# Fitting a nanobody to a glutaredoxin domain-containing protein

The target was a glutaredoxin domain-containing protein from Burkholderiales, and the binder was a nanobody (VHH) of 118 residues.

Target sequence: MSTPETDTETNTGSALRTTTPRRRGSWWSLIVIVGLVWGGSQAMHWWRSEQAARTLQSLARPGDILMLTTSTCPYCAKARAWMSARSVPWQECDVEREPRCALLYEARGTPGVPLMSVRGEWNLGFDPLWLSEAIRKR

Starting nanobody: QVQLVETGGGLVQPGGSLKLSCAASGSISSFYRMGWYRQAPGKQRELVATMLRSGSIYSEDSVKGRFTISRDNAKNTVYLQMNSLKPEDTAVYYCNAAASGGILVRYWGQGTQVTVSS

Modelled complex:
């Protein structure tokens, strides 16, 4: 059974590195570090999104959340899926089907949909973190 | 760019009728909403009636039953039929249109004067 050659200390580099010319440990360490940082960042994003969901589930009442939409709005579909999956109540206002929705949208002056409202506070786009912050305000 | 031109204003007696027209230089099917606003001297501009591409209509309560908004897509024209006119309807009437392609753009006409007096 042949022994691994990885311990042959060909590993000499800069003062901050091991001395082997084939710096295996150094670049494997960077891959592991990048993976842990990336994985930790993704986990924190997921956790913050789910905390926002729990806040919305406990505080959002029917009528609190209004989403201004158009007939073709992919980001609105994502918002519906996210809120529906978490039983967060919302109402929709189709800018192209309801005249009062069109007037409300134009009054904001903000270009684009979805345009979200929480108790009269407005934000362009669907952002669960923003929604949870807005719903906490009394 | 798109221009809106109002016509049909004028002087009319109380109880009379007028029909305003708003001709667009481009296809009105590109607008998701067209409508009419009015502004009396010294007052803020207020909505009169509006129509969506779908045909859905909203009218201000003070004109409901008296004013009718309609359109002719072939002529690229939106109309406001005004019946049972009252002196309080005296104002400059403006045509308005809104387009969406992910960006809100609104267009205004220059206005047409409507005067209701005996």
């Amino acid at each position: 059974m042949s022994t691994p050659e990885t311990d042959t200390e060909t590993n000499t580099g800069s003062a901050l590195r091991t001395t082997t010319p084939r710096r295996r440990g150094s670049w494997w360490s960077l891959i592991v570090i990048v993976g842990l940082v990336w994985g930790g960042s993704q986990a924190m994003h997921w956790w913050r999104s789910e905390q926002a969901a729990r806040t919305l589930q406990s505080l959002a009442r029917p009528g609190d959340i209004l989403m201004l939409t158009t007939s073709t709005c992919p980001y609105c579909a994502k918002a519906r899926a996210w809120m529906s999956a978490r039983s967060v109540p919302w109402q929709e206002c189709d800018v192209e089907r309801e005249p009062r929705c069109a007037l409300l949208y134009e009054a904001r002056g903000t270009p684009g949909v979805p345009l979200m409202s929480v108790r009269g506070e407005w934000n362009l786009g669907f952002d669960p973190l923003w929604l949870s912050e807005a719903i906490r305000k009394r | 760019q798109v221009q809106l031109v109002e016509t049909g204003g004028g002087l009319v007696q109380p109880g009379g009728s007028l029909k305003l027209s708003c001709a667009a230089s481009g296809s009105i099917s590109s607008f998701y909403r067209m409508g009419w606003y009015r502004q009396a001297p010294g007052k803020q501009r207020e909505l009169v009636a509006t129509m969506l591409r779908s045909g859905s209509i909203y009218s201000e309560d003070s004109v409901k039953g008296r004013f009718t908004i309609s359109r002719d897509n072939a002529k690229n024209t939106v109309y406001l039929q005004m019946n049972s006119l009252k002196p309080e309807d005296t104002a400059v009437y403006y045509c308005n249109a809104a387009a969406s392609g992910g960006i809100l753009v609104r267009y205004w006409g220059q206005g047409t004067q409507v005067t209701v007096s005996s």

Residues are numbered sequentially along each chain, not by an antibody scheme. The site on the target comprised the loop residues T70, V95, E96, R97, E98 and T110, together with the helical residues P99, R100, A102, L103, Y105 and E106. It thus mixed acidic, basic and hydrophobic side chains within a short stretch.

All structures and outcomes described here were computed, and none was tested by experiment. Each step mutated the best design so far, called the baseline, and was judged against it. The first baseline was the starting nanobody, which had no reliably modelled position on the target.

## 1. Y58→N + L104→I

The Y58→N + L104→I variant was predicted to bind the target less well than the baseline. It traded an aromatic ring in the nanobody's CDR2 for a small amide and moved a side-chain branch in CDR3 closer to the backbone. Neither design docked convincingly, so contacts could not explain the difference, and both mutations were dropped.

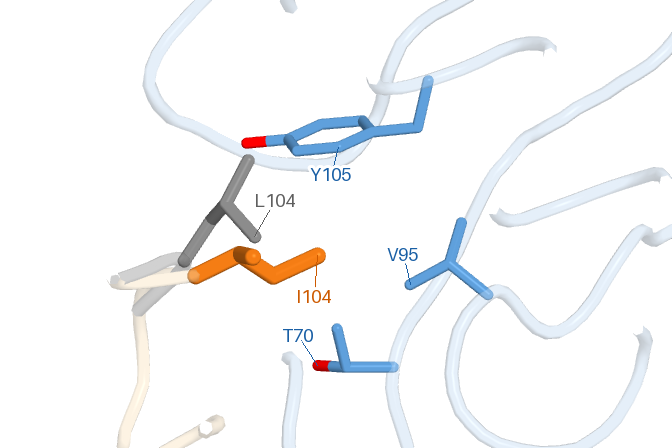
L104→I near target T70, V95 and Y105, with the old binder laid onto the new pose, the old side chain in gray, the new one in orange and target residues in blue. In every panel, a dashed line is a polar contact in that particular model; some don't hold up in repeat predictions, and the text doesn't count them.

## 2. Y32→N

Introducing Y32→N brought a decline in predicted binding. Asparagine kept some capacity for hydrogen bonding at this CDR1 position but gave up the broad face of tyrosine. With no dependable pose before or after, the decline could not be traced to a particular contact. The baseline kept Y32.

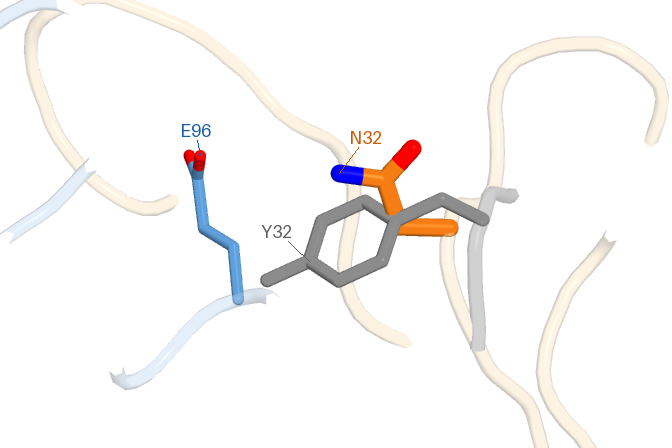
Y32→N beside target E96, with the old binder laid onto the new pose.

## 3. L52→F + A99→I

Carrying L52→F + A99→I, the nanobody formed a weaker modelled interaction than the baseline did. Both mutations added hydrophobic bulk, one in CDR2 and the other in CDR3. Such bulk generally helps only where there is room for it, but the placement remained too uncertain to judge the fit. Neither was retained.

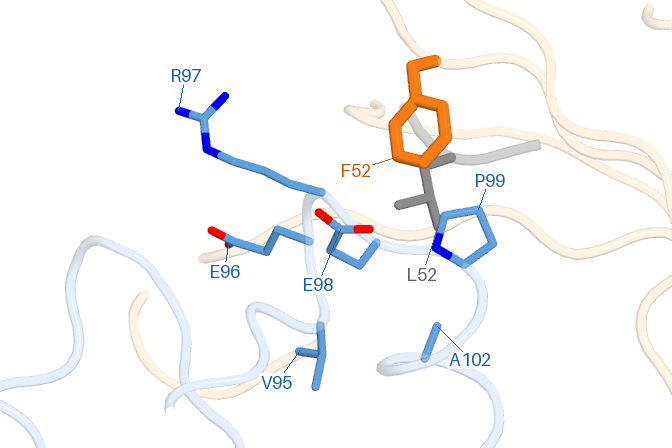
L52→F with target residues V95 to P99 and A102.

## 4. I57→T + Y58→S

The I57→T + Y58→S variant was a poorer predicted binder than the baseline. Neighboring CDR2 residues became smaller and more polar, and the nanobody still found no settled pose. This pair, like that of step 1, had removed the ring at position 58, although neither isolated its effect. The baseline stood.

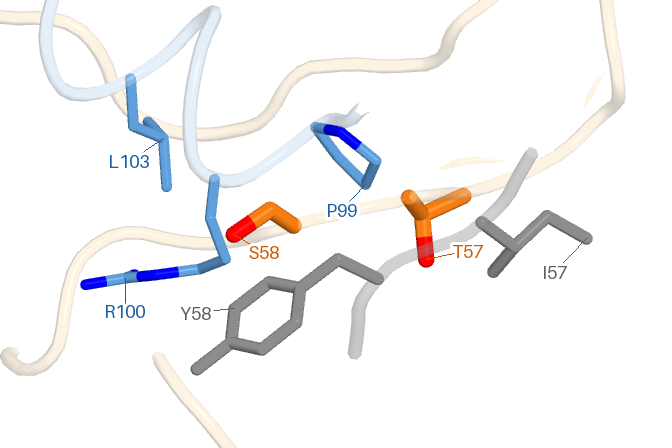
I57→T + Y58→S with target P99, R100 and L103.

## 5. S54→D

With S54→D, predicted binding declined. The mutation put a negative charge into CDR2, which might have been unwelcome at a site bearing several glutamates. That remained conjecture, since neither pose was trustworthy, and the aspartate was discarded.

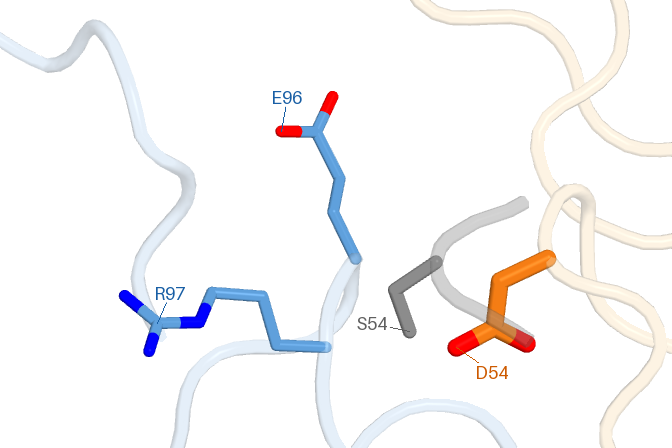
S54→D with target E96 and R97.

## 6. S100→L + R106→K

Carrying S100→L + R106→K, both in CDR3, the nanobody formed a far stronger predicted interaction than the baseline did. A well-defined pose emerged where there had been none. The new L100 rested against target E96 and Y105, while the nanobody's K106 only grazed target E106.

Leucine offered a nonpolar surface that serine lacked, well suited to a tyrosine ring and the hydrocarbon stem of a glutamate. This made it the more obvious contributor, but the mutations were not tested apart. Both entered the baseline.

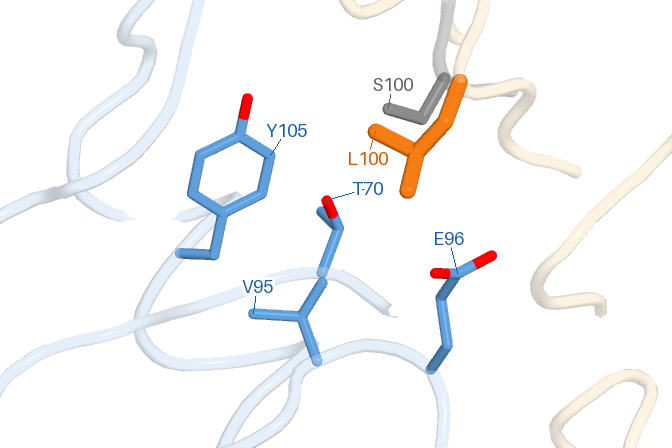
S100→L with target T70, V95, E96 and Y105.

## 7. S54→I

The S54→I variant was predicted to be a better binder than the baseline. In CDR2, S54 had made only glancing contact with target E96 and R97, whereas I54 packed against R97.

Arginine carries its charge at the end of a hydrocarbon chain, and isoleucine probably gained by covering that chain. Aspartate, although opposite in charge to R97, had not helped the starting design in step 5. I54 was carried forward.

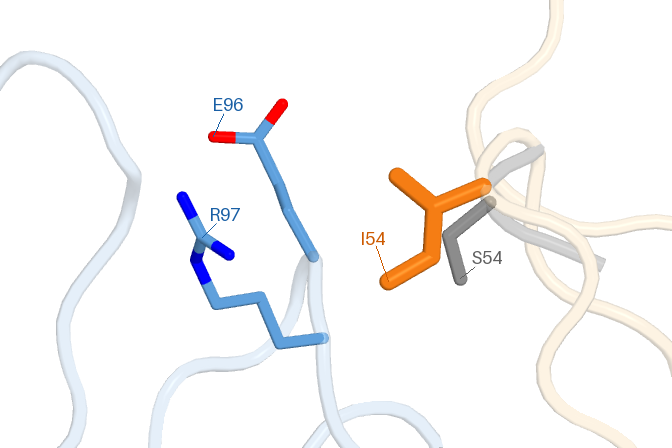
S54→I with target E96 and R97.

## 8. L100→R + K106→R

Introducing L100→R + K106→R lowered predicted binding. The nanobody's R100 preserved the leucine's packing against target Y105 and formed a salt bridge with E96, while R106 brushed target E106 as lightly as lysine had. Elsewhere, however, the nanobody's Y32 lost its packing against target V95, E96 and A102.

The longer, charged side chain may have won its salt bridge at the cost of the neighboring fit, though the second mutation could also have played a part. The baseline kept L100 and K106.

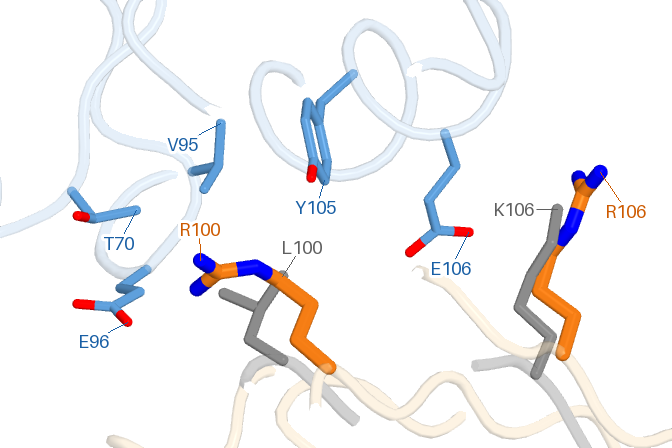
L100→R + K106→R with target T70, V95, E96, Y105 and E106.

## 9. L52→P + I57→G

With L52→P + I57→G, the modelled interaction was far weaker than that of the baseline, and the defined pose disappeared. In CDR2, L52 had lain along target E96, R97, E98 and P99, while I57 had only skimmed P99.

Proline restricts a backbone and glycine loosens it, so either could have reshaped the loop. The loss of the leucine's broad contact was another plausible cause. Both mutations were rejected.

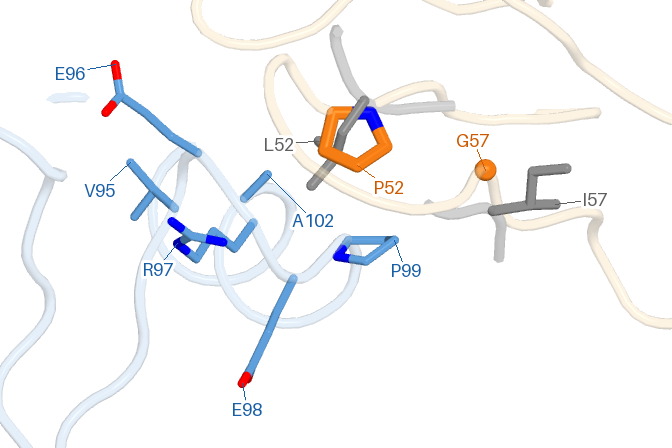
L52→P + I57→G with target residues V95 to P99 and A102.

## 10. L52→F + I57→V

The L52→F + I57→V variant was predicted to bind far worse than the baseline. Although both positions stayed hydrophobic, the nanobody again lost its pose.

Trimming the peripheral I57 to valine was a modest change, so suspicion fell on position 52. Leucine may have matched the target's E96 to P99 stretch in a way that neither a rigid aromatic ring nor proline could. Position 52 had not been varied alone, which left this an inference. The baseline was unchanged.

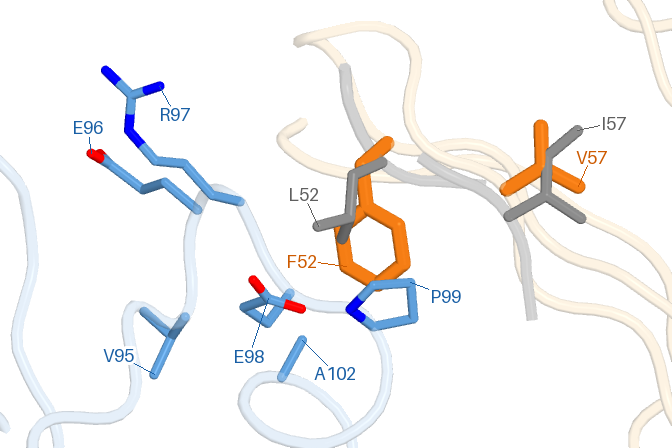
L52→F + I57→V with target residues V95 to P99 and A102.

## 11. Y32→L + L100→K

Introducing Y32→L + L100→K produced a large decline in predicted binding. The nanobody's Y32 had packed against target V95, E96, A102 and E106 and hydrogen-bonded to E106, while L100 had lain against E96 and Y105. Neither replacement held a persistent contact. The nanobody's L47 and Y58 also came away from target L103, and L52 from E96.

Leucine at position 32 could offer no side-chain hydrogen bond, and lysine put a charge back at position 100. Either might have unsettled the interface, and neither was kept.

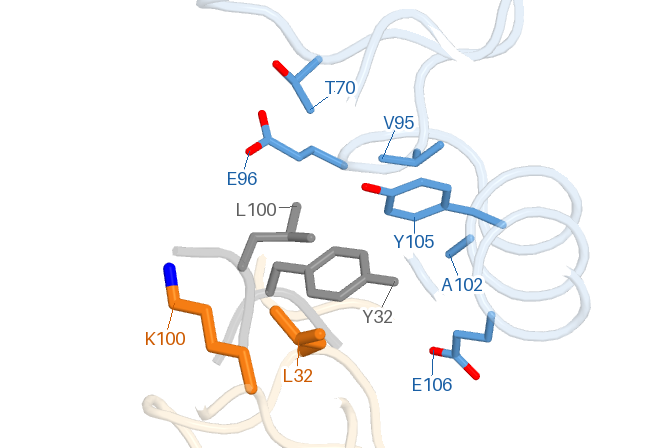
Y32→L + L100→K with target T70, V95, E96, A102, Y105 and E106.

## 12. L104→E

Carrying L104→E, the nanobody was expected to bind more weakly than the baseline. In CDR3, L104 had packed against target Y105 and E106, but the glutamate made no lasting contact.

Beyond the lost packing, the mutation brought a negative charge toward the target's acidic E106, and repulsion may have kept the side chain away. The baseline retained L104.

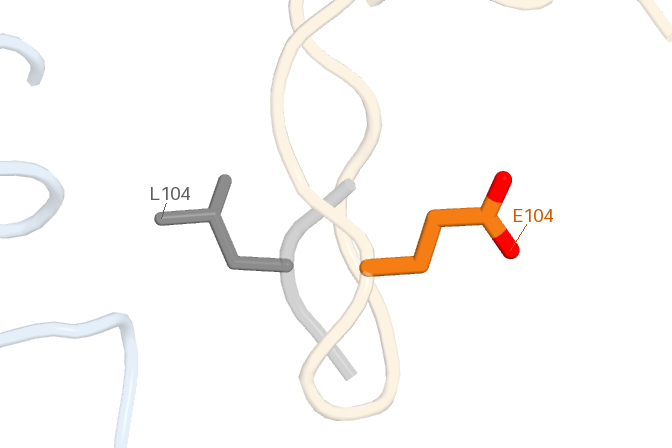
L104→E, with the old binder laid onto the new pose and no target residue close enough to be drawn.

## 13. I57→F

The I57→F variant was about as good a predicted binder as the baseline. Phenylalanine, like isoleucine, merely brushed target P99. The nanobody's L47 and Y58 lost their packing against target L103 without evident cost.

Position 57 apparently lay at the rim of the interface, where extra bulk found little to cover. Its tolerance added to the suspicion that position 52 had driven the losses in steps 9 and 10. I57 stayed in place.

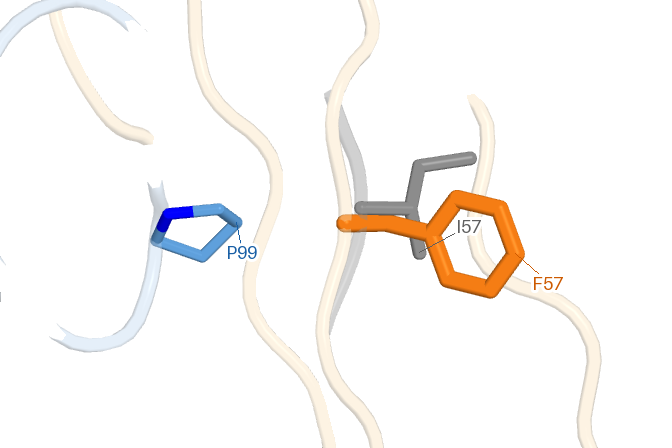
I57→F beside target P99.

## 14. R53→K

Introducing R53→K left predicted binding essentially unchanged. In CDR2, R53 had formed a salt bridge with target E96, whereas lysine kept the positive charge but found no regular partner.

The bridge therefore seemed to contribute little, as is common when the attraction between exposed charges is offset by the cost of shedding water. With nothing gained, the baseline kept R53.

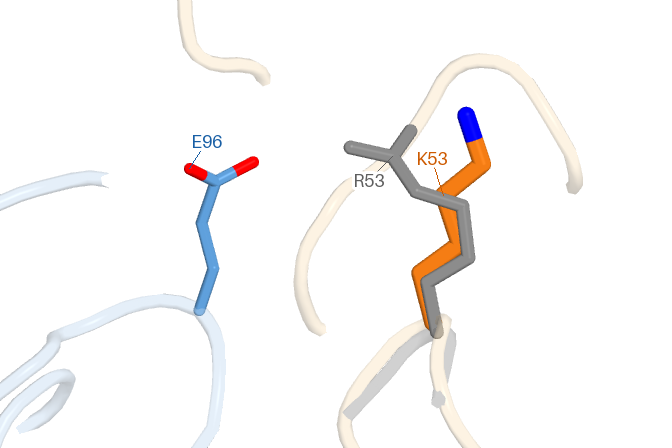
R53→K beside target E96.

## 15. Y32→N + L104→N

With Y32→N + L104→N, the nanobody formed a stronger predicted interaction than the baseline did. N32 gave up the tyrosine's contacts with target A102 and E106, but still packed against E96 and now hydrogen-bonded to the backbone of V95. N104 lost the leucine's hold on target Y105 and E106. Meanwhile the nanobody's A98 settled against E106, and L47 and Y58 left target L103.

The smaller residues may have let the loops seat differently, with the backbone hydrogen bond fixing CDR1. Because neutral asparagine also lost the packing at position 104, charge became the likelier problem in step 12. Y32→N alone had lowered predicted binding in step 2, so any benefit from it presumably depended on the intervening mutations or on N104. Neither mutation could claim the gain alone, and both joined the baseline.

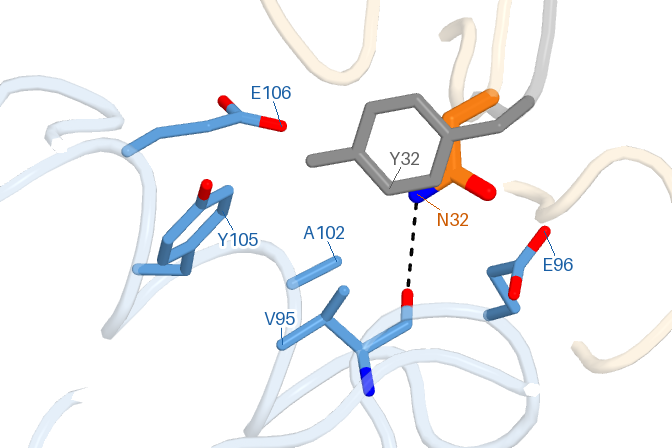
Y32→N with target V95, E96, A102, Y105 and E106.

## 16. R33→K + L100→M

The R33→K + L100→M variant was predicted to be a far worse binder than the baseline. In CDR1, R33 had packed against target L103 and E106 and formed a salt bridge with E106. Lysine preserved the bridge and the L103 contact, but not the packing against E106. M100 failed to keep the leucine's contact with target E96, and the nanobody's A98 parted from E106.

Conserving charge and hydrophobicity was evidently not enough. Arginine's flat guanidinium group and leucine's branched shape may each have fitted better than the more slender replacements. Both mutations were discarded.

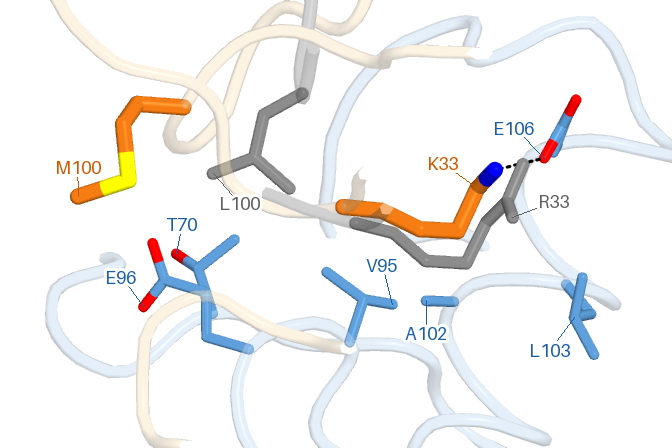
R33→K + L100→M with target T70, V95, E96, A102, L103 and E106.

## The resulting design

The best design was the baseline established in step 15, carrying Y32→N + S54→I + S100→L + L104→N + R106→K. It was predicted to bind far better than the starting nanobody, although confidence in its modelled interface was only moderate.

Final nanobody: QVQLVETGGGLVQPGGSLKLSCAASGSISSFNRMGWYRQAPGKQRELVATMLRIGSIYSEDSVKGRFTISRDNAKNTVYLQMNSLKPEDTAVYYCNAAALGGINVKYWGQGTQVTVSS

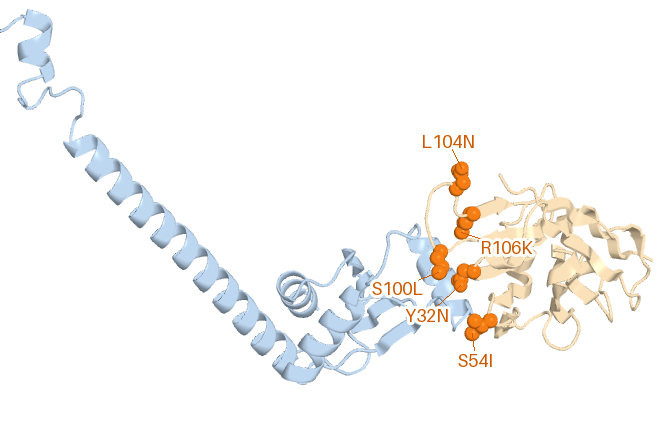
The whole final complex, with the target in pale blue, the nanobody in pale orange and side chains that differ from the start as orange spheres.

## What the target wants from a binder

The predictions favored close packing along the target's V95 to E106 stretch, supported by a few polar contacts. In CDR2, this meant leucine at position 52 against target R97, E98 and P99, and a hydrophobic isoleucine at 54 against R97. The nanobody's S56 hydrogen-bonded to the R97 backbone and touched P99, while Y58 packed against target P99 and R100 and hydrogen-bonded to the latter.

In CDR1, the models favored a small amide at position 32 to reach the target's V95 backbone, in company with a neutral N104, and arginine at 33 to engage L103 and E106. In CDR3, they favored leucine at 100 against target E96, with A98 and K106 lying against E106.

The predictions argued against acidic residues at nanobody positions 54 and 104. Every replacement of L52 or L100 also fared worse, though always alongside another mutation. Positions 53 and 57 each tolerated a substitution without benefit. Despite the site's glutamates, adding positive charge did not improve predicted binding, and side-chain shape appeared to matter more than an extra salt bridge.